# Editing an antibody against COX assembly mitochondrial protein

Our target is COX assembly mitochondrial protein from ants (Formicidae): MKRFVLVYIFTVISGDPNDRSLRKVEKDVLIPKLMREITRAEKCANEVNDFNECCVNFGLRMIIKCRKENAQMKTCMEKWYYNDDFIKECTEQYLNERSEYRRTGIPKKGRNKRLETSL

Our starting antibody Fv, numbered sequentially along each chain: VH: EVQLLESGGGLVQPGGSLRLSCAASGFTFSDYMMAWVRQAPGKGLEWVSRILSGGDDTHYADSVKGRFTISRDNSKNTLYLQMNSLRAEDTAVYYCAGSEFPFDDEGYGYFHRGLDHWGQGTLVTVSS VL: DIQMTQSPSSLSASVGDRVTITCRASQSVYNELAWYQQKPGKAPKLLIYKASNLQTGVPSRFSGSGSGTEFSLTISGLQPDDFATYYCQQDWSTPSTFGQGTKVEIK

The predicted pose of the binder on its target:
Amino acid sequence: MKRFVLVYIFTVISGDPNDRSLRKVEKDVLIPKLMREITRAEKCANEVNDFNECCVNFGLRMIIKCRKENAQMKTCMEKWYYNDDFIKECTEQYLNERSEYRRTGIPKKGRNKRLETSL
Amino acid sequence: EVQLLESGGGLVQPGGSLRLSCAASGFTFSDYMMAWVRQAPGKGLEWVSRILSGGDDTHYADSVKGRFTISRDNSKNTLYLQMNSLRAEDTAVYYCAGSEFPFDDEGYGYFHRGLDHWGQGTLVTVSS
Amino acid sequence: DIQMTQSPSSLSASVGDRVTITCRASQSVYNELAWYQQKPGKAPKLLIYKASNLQTGVPSRFSGSGSGTEFSLTISGLQPDDFATYYCQQDWSTPSTFGQGTKVEIK
Repeated sequence: MKRFVLVYIFTVISGDPNDRSLRKVEKDVLIPKLMREITRAEKCANEVNDFNECCVNFGLRMIIKCRKENAQMKTCMEKWYYNDDFIKECTEQYLNERSEYRRTGIPKKGRNKRLETSL
Repeated sequence: EVQLLESGGGLVQPGGSLRLSCAASGFTFSDYMMAWVRQAPGKGLEWVSRILSGGDDTHYADSVKGRFTISRDNSKNTLYLQMNSLRAEDTAVYYCAGSEFPFDDEGYGYFHRGLDHWGQGTLVTVSS
Repeated sequence: DIQMTQSPSSLSASVGDRVTITCRASQSVYNELAWYQQKPGKAPKLLIYKASNLQTGVPSRFSGSGSGTEFSLTISGLQPDDFATYYCQQDWSTPSTFGQGTKVEIK
């Protein structure tokens, strides 16, 4: 499974730098993964930090003690996933990074394995 | 068993108001984006409005903006549609529908699953 | 708003036939396209989401394909239960929009 996914993903991101079309794995996996990364790191960073700190503070009791923080994080992330402008920005960012990789053969620094890691 | 039950439909004159309710059971209502979809007699489906799971983010079709207000009460598992300044063109069966926003630890390919829960609909007739 | 145009508006077919319904978007909706089945007097039922993913409990004779602006719903080996009206829906851009519907009738 993972070896096949890695080979398929690499094959998908190779090709004509000027092609702007998207394959199913790009639409279903790669762009959503990019959106999740940006949402967690930037758009909802405070809500993610608040939930993570709550989880650390309460351990196993977090299921009860951190319900508010969990709900705030989920609501924030959902808002960005339904934001038309954000979806367009992430799609364009993905296409631009793919085009640069196809043109230069140089992957984006620090991100070569992001498609293999859980989000 | 998943269930969505609309109520509040009926006959109303143009310019009047109605409030539709949709009672949800058998699923975690607060994890769902909810929507109203209407269907005029003999016509196709028309998206009316949606509200995200937290209740604060809403959108409306242009045909209803400023006249309709979508809301939800997650403590009561209920979706609402307040319809004001009703017109003959608003005559339709109104469906309550929902779409799960799946969170997955892996984050792959899991948003926008279509409207997978539907109620039976409630008829709104706007006529003199 | 993104306009969704279905073709044909209606068709007649026999049990066992292969039927194809098309849906065209006025601008790209990528793969954010769903298909619904509706029988008279009943609520719609989700068949396909994200253009090609079969909803749980839907028979495998239903399949979806396409991306961007052109999409198809195919029923391979039409059954009596499949005579209904079918709608596509884009969910890429708000407001979400439906096609006008395609009625599949018994020949």

Every structure and outcome here comes from comparing computed models of the complex, and none is measured.

## The heavy-chain CDR3 loop

If we introduce heavy-chain Y108W into the starting design, binding is predicted to improve greatly. The tyrosine rests against target K33, whereas the tryptophan reaches M35, R36, M77 and Y81. Its broader ring plausibly covers more of the nonpolar surface on these helices. Heavy-chain S30, F101 and F103 also gain contacts, and this variant becomes the current lead.

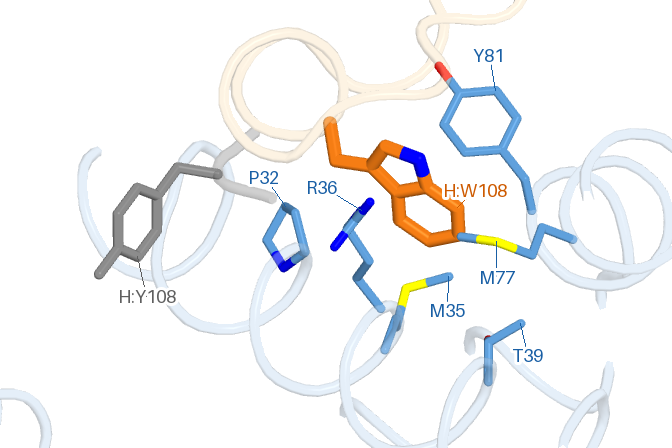
Heavy-chain Y108W near target M35, R36, M77 and Y81, with the old binder laid onto the new pose, the old side chain gray, the new one orange and target residues blue. The close-ups each come from a single predicted structure, whose polar contacts are dashed; a bond that most other predictions lack is treated as absent in the text.

With heavy-chain F111Y, predicted binding holds about steady. The phenylalanine touches target P32, M35, Y81 and I87, while the tyrosine keeps only P32, and two hydrogen bonds disappear elsewhere. That these losses matter so little suggests the ring's contacts are dispensable. We keep the current lead.

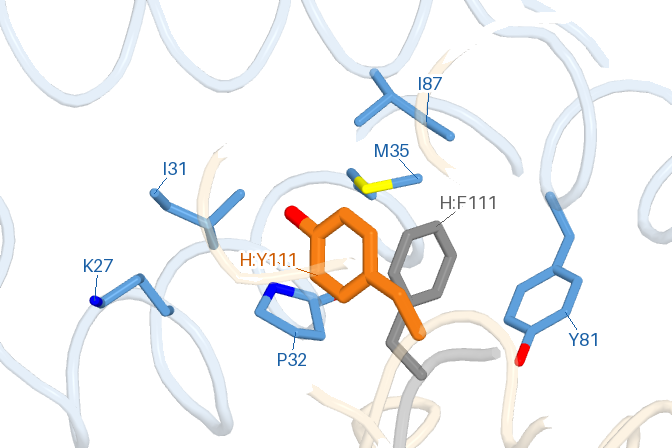
Heavy-chain F111Y with target P32, M35, Y81 and I87.

## Heavy-chain CDR2 and its neighbors

Next comes heavy-chain L52F, and the predicted effect on binding is strongly unfavorable. The leucine, in CDR2, nestles against target E78 and Y82. With phenylalanine, the model cannot place the antibody reliably. The ring may be too bulky, but we have no trustworthy contacts to check that against.

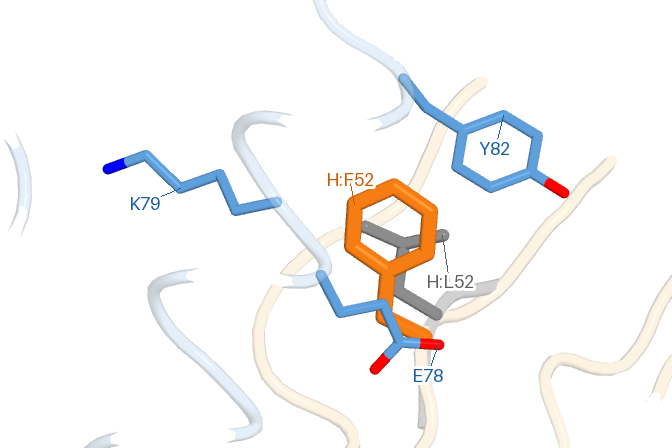
Heavy-chain L52F with target E78, K79 and Y82.

Predicted binding by the variant combining heavy-chain S30V and F101Y falls far behind the current lead. In CDR1, S30 makes a backbone hydrogen bond to target K74, while valine makes no lasting contact. In CDR3, F101 lies against target K74, M77, E78 and Y81. Tyrosine bonds to the K74 backbone but lets go of M77 and Y81. The salt bridge from heavy-chain D31 to K74 also goes, and we cannot divide the blame between the edits.

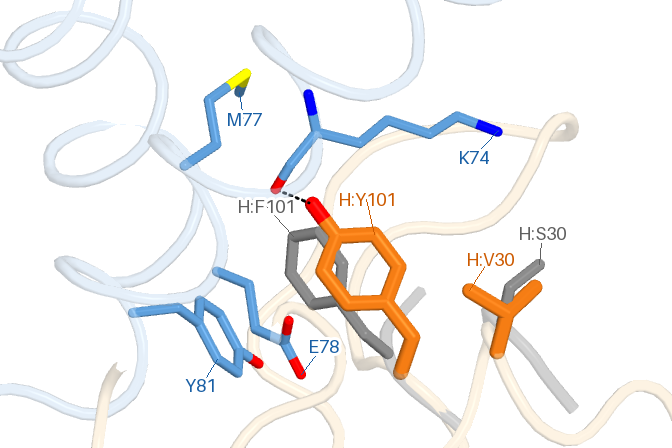
Heavy-chain S30V and F101Y with target K74, M77, E78 and Y81.

Now heavy-chain L52M: likely a much poorer binder than the current lead. Methionine is nonpolar and close to leucine in size, yet the contacts with target E78 and Y82 give way to an uncertain placement. So bulk alone seems an incomplete explanation, and leucine's branched shape may matter.

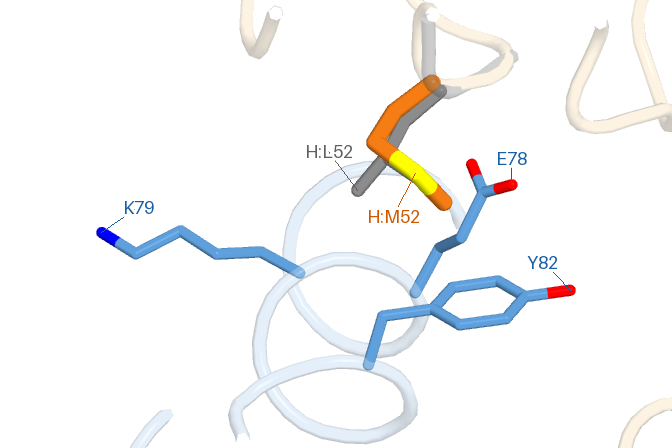
Heavy-chain L52M, laid onto the earlier design's pose, with target E78, K79 and Y82.

If we put in heavy-chain L52Y, binding is expected to weaken sharply. Tyrosine offers a hydroxyl that could in principle bond to target E78, but again no dependable arrangement emerges. These substitutions all point to a close fit for leucine, which stays.

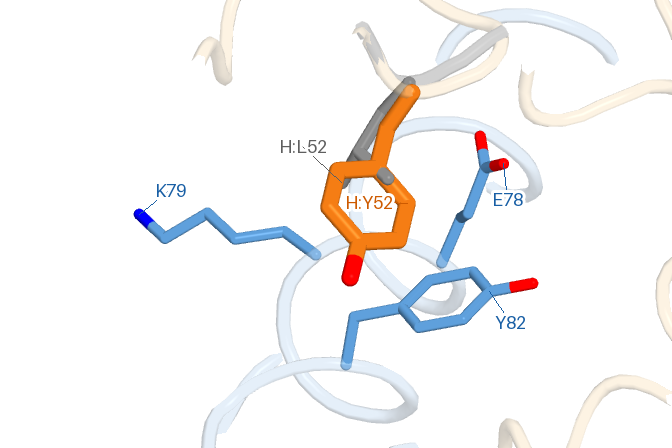
Heavy-chain L52Y, laid onto the earlier design's pose, with target E78, K79 and Y82.

## The light-chain CDR3 loop

With light-chain T94S, modelled binding weakens. Serine lacks only threonine's methyl group and keeps both the backbone and side-chain hydrogen bonds to target D84. The losses appear elsewhere, at heavy-chain F101, F103 and F111, so the local contacts do not explain the result. We keep threonine.

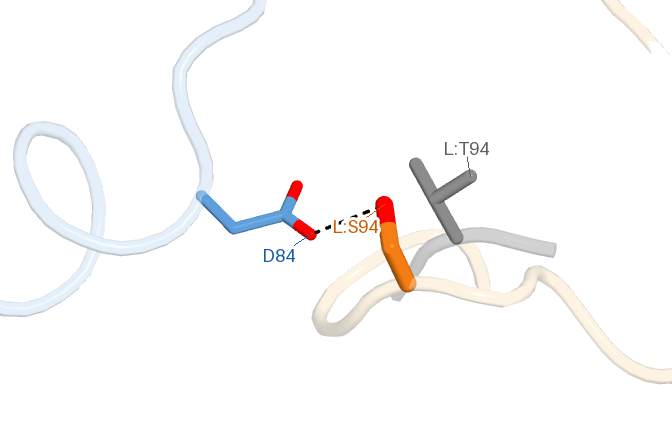
Light-chain T94S with target D84.

## Along heavy-chain CDR3

For heavy-chain F111G, the computed verdict on binding is favorable. Glycine gives up the ring's contacts with target P32, M35 and I87 and only grazes Y81. Around it, contacts rearrange: heavy-chain W108 bonds to the target P32 backbone, E106 meets target R36, and F103 reaches target N70 while losing M77 and its bond to R36. Heavy-chain H112 loses a bond too.

Tyrosine also sheds contacts here but brings no gain, so perhaps it is glycine's small size and flexibility that let the loop settle. This variant becomes the current lead.

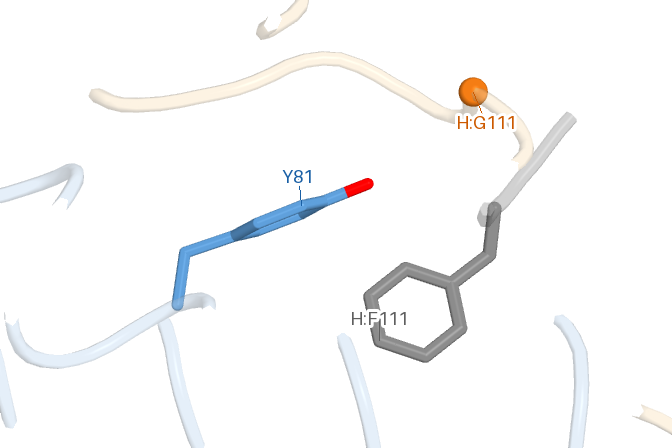
Heavy-chain F111G with target Y81, the old binder laid onto the new pose.

Predicted binding by the heavy-chain E106F variant trails the current lead. The glutamate lies along target R36 and forms a salt bridge with it. Phenylalanine instead finds target F51 and M62, with a backbone hydrogen bond to R40, while heavy-chain W108 loses its bond to target P32. The new nonpolar contacts apparently cannot repay these losses.

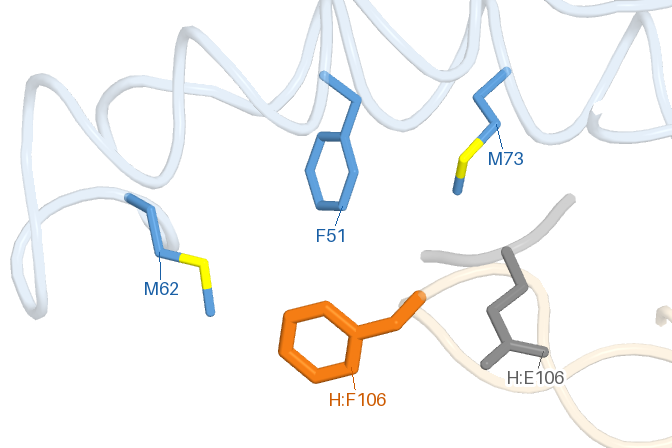
Heavy-chain E106F with target F51, M62 and M73, the old binder laid onto the new pose.

Take heavy-chain F103N: likely a far weaker binder than the current lead. The phenylalanine lies across target N70, M73 and K74, whereas the small, polar asparagine merely brushes R36 and K74. Heavy-chain W108 also loses its hydrogen bonds to target P32 and R36, suggesting that the ring at 103 helps position the rest of the loop.

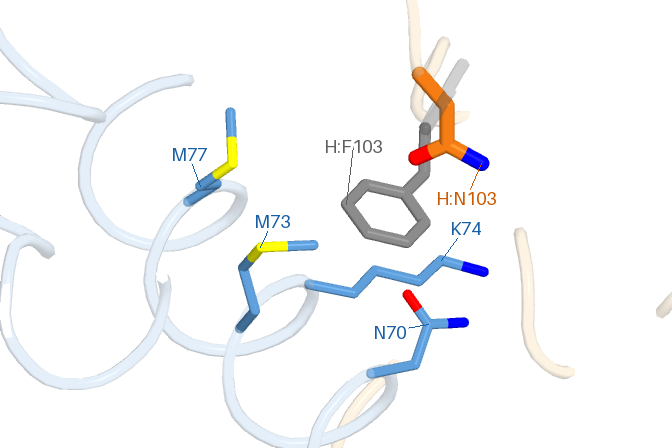
Heavy-chain F103N with target N70, M73, K74 and M77.

If heavy-chain D31E and F103W go in together, predicted binding drops steeply. The longer glutamate in CDR1 keeps the charge but loses the salt bridge to target K74. Tryptophan touches target K74 and M77 but leaves N70 and M73. Heavy-chain S30 and F101 lose contacts too, although D104 gains a salt bridge to target R36. Neither edit is tested alone, so either could be responsible.

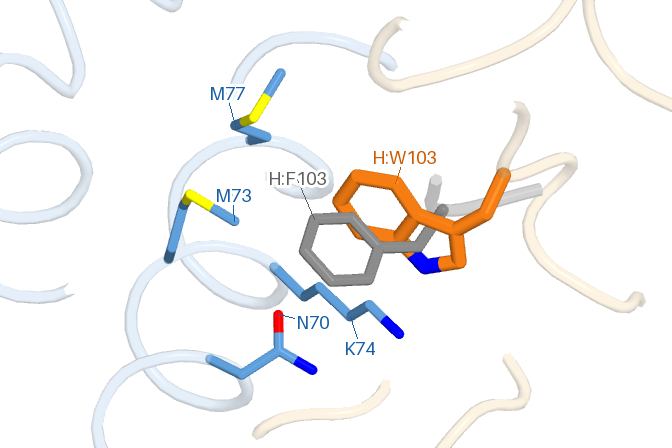
Heavy-chain F103W with target N70, M73, K74 and M77.

With heavy-chain F103L, computed binding is much weaker. Leucine is nonpolar, yet of the ring's target partners it retains only a faint touch on K74. Heavy-chain S30, P102 and W108 each lose a contact as well. Hydrophobicity alone seems insufficient here.

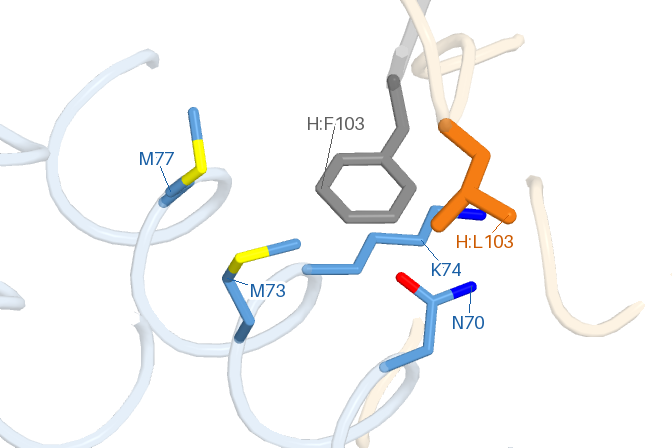
Heavy-chain F103L with target N70, M73, K74 and M77.

When we evaluate heavy-chain F103A, the prediction for binding is unfavorable, though less so than for asparagine or leucine. The ring's contacts vanish and the antibody shifts. Alanine's backbone bonds to target R36, and heavy-chain D105 forms a salt bridge there, while E106 and W108 lose contacts with it. That rearrangement may cushion the loss, but we keep phenylalanine.

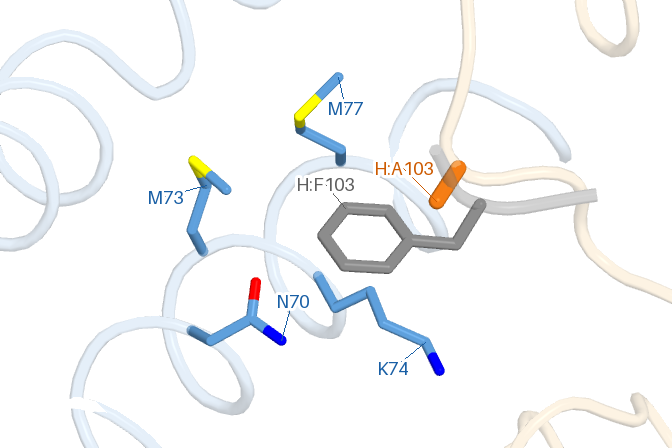
Heavy-chain F103A with target N70, M73, K74 and M77.

## The light-chain CDR2 loop

Binding by the light-chain K50Y variant is predicted to fall short of the current lead. The lysine makes only slight contact with target D28, though their charges are complementary. Tyrosine removes the positive charge and bonds to the target K27 backbone. Heavy-chain CDR3 gains some contacts, but W108 loses its bonds to target P32 and R36. The cost could be local or lie in that loop.

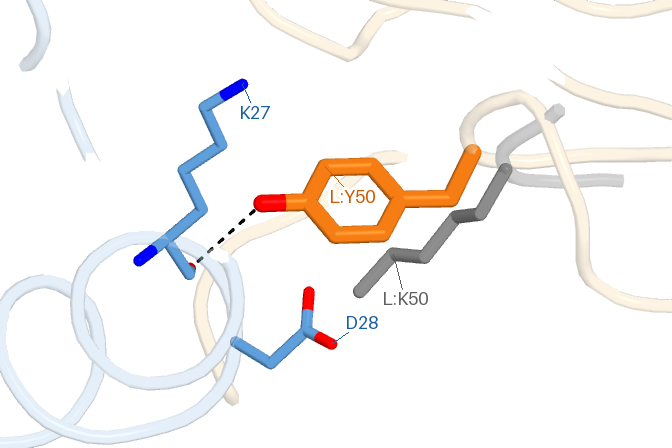
Light-chain K50Y with target K27 and D28.

## The CDR3 loops and their surroundings

Consider heavy-chain G107E: likely a much poorer binder than the current lead. Glycine sits lightly by target R36, R40, M73 and M77, while glutamate ends up skimming V29, P32, K33 and R36 without a salt bridge. Neighboring heavy-chain W108 loses its bonds to target P32 and R36. The loop may need glycine's compactness or backbone freedom here.

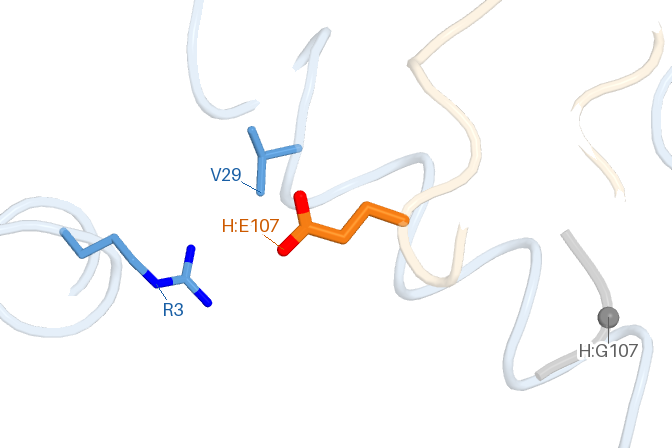
Heavy-chain G107E with target R3 and V29, the old binder laid onto the new pose.

If we combine heavy-chain S99V with light-chain S96W, binding is predicted to improve. At heavy-chain 99, serine and valine alike only graze target Y82. At light-chain 96, serine has no consistent partner, while tryptophan settles against Y82. That aromatic contact is a plausible source of the gain, but neither edit is isolated. Both go into the current lead.

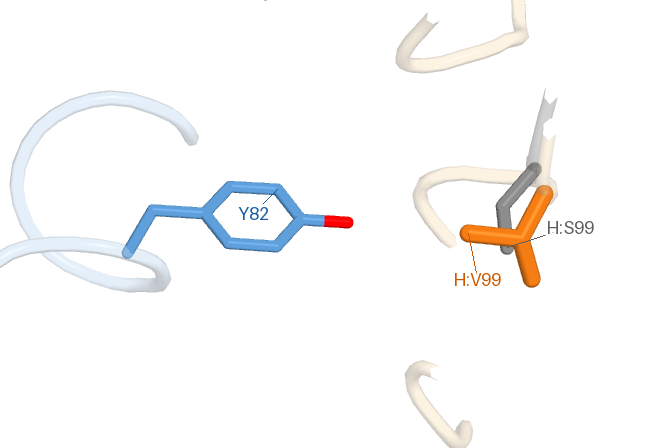
Heavy-chain S99V with target Y82.

With heavy-chain R113F and light-chain N53K, expected binding weakens. The arginine bonds to the target Y81 backbone and rests against Y82, whereas phenylalanine holds neither, although heavy-chain G111 and H112 gain contacts there. In light-chain CDR2, asparagine hydrogen-bonds to target K24. Lysine gains a salt bridge to target D28 but brings its positive charge close to K24. Either edit could be costly, and we keep neither.

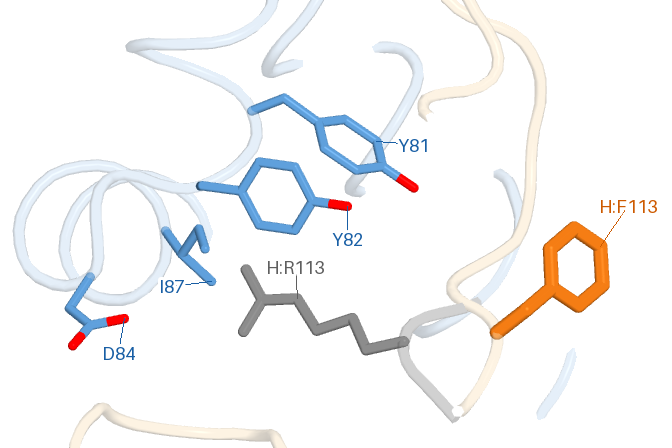
Heavy-chain R113F with target Y81, Y82, D84 and I87.

## What this target wants

The best design carries heavy-chain S99V, Y108W and F111G with light-chain S96W. It is predicted to bind far better than the start, with a confidently modelled interface.

Its sequence is: VH: EVQLLESGGGLVQPGGSLRLSCAASGFTFSDYMMAWVRQAPGKGLEWVSRILSGGDDTHYADSVKGRFTISRDNSKNTLYLQMNSLRAEDTAVYYCAGVEFPFDDEGWGYGHRGLDHWGQGTLVTVSS VL: DIQMTQSPSSLSASVGDRVTITCRASQSVYNELAWYQQKPGKAPKLLIYKASNLQTGVPSRFSGSGSGTEFSLTISGLQPDDFATYYCQQDWSTPWTFGQGTKVEIK

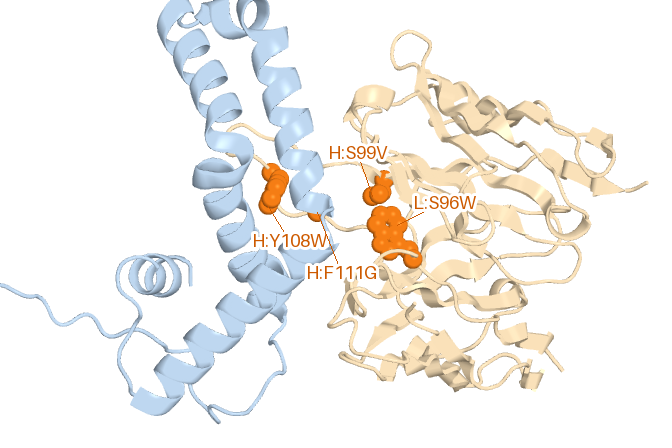
The final complex, with the target pale blue, the binder pale orange and side chains that differ from the start as orange spheres.

The predictions favor well-fitted nonpolar side chains against the target's helices. In the heavy chain, that means tryptophan at 108 across target M35, R36, M77 and Y81, phenylalanine at 103 over N70, M73 and K74, and leucine at 52 against E78 and Y82. Heavy-chain F101 adds to this surface, and light-chain W96, favored together with heavy-chain V99, meets target Y82. Glycine is preferred at heavy-chain 107 and 111, probably to let the loop settle.

Polar contacts complete the modelled interface. Heavy-chain D31 and E106 pair with target K74 and R36, and heavy-chain R113 bonds to the target Y81 backbone. Light-chain K50, N53 and T94 meet target D28, K24 and D84, respectively.

The predictions discourage replacing heavy-chain L52 or F103, even with other hydrophobic residues, and trading heavy-chain E106 or light-chain K50 for a ring. Above all, they favor preserving the hydrogen bonds from heavy-chain W108 to target P32 and R36, since many variants that gain a contact elsewhere while losing one of these fare worse.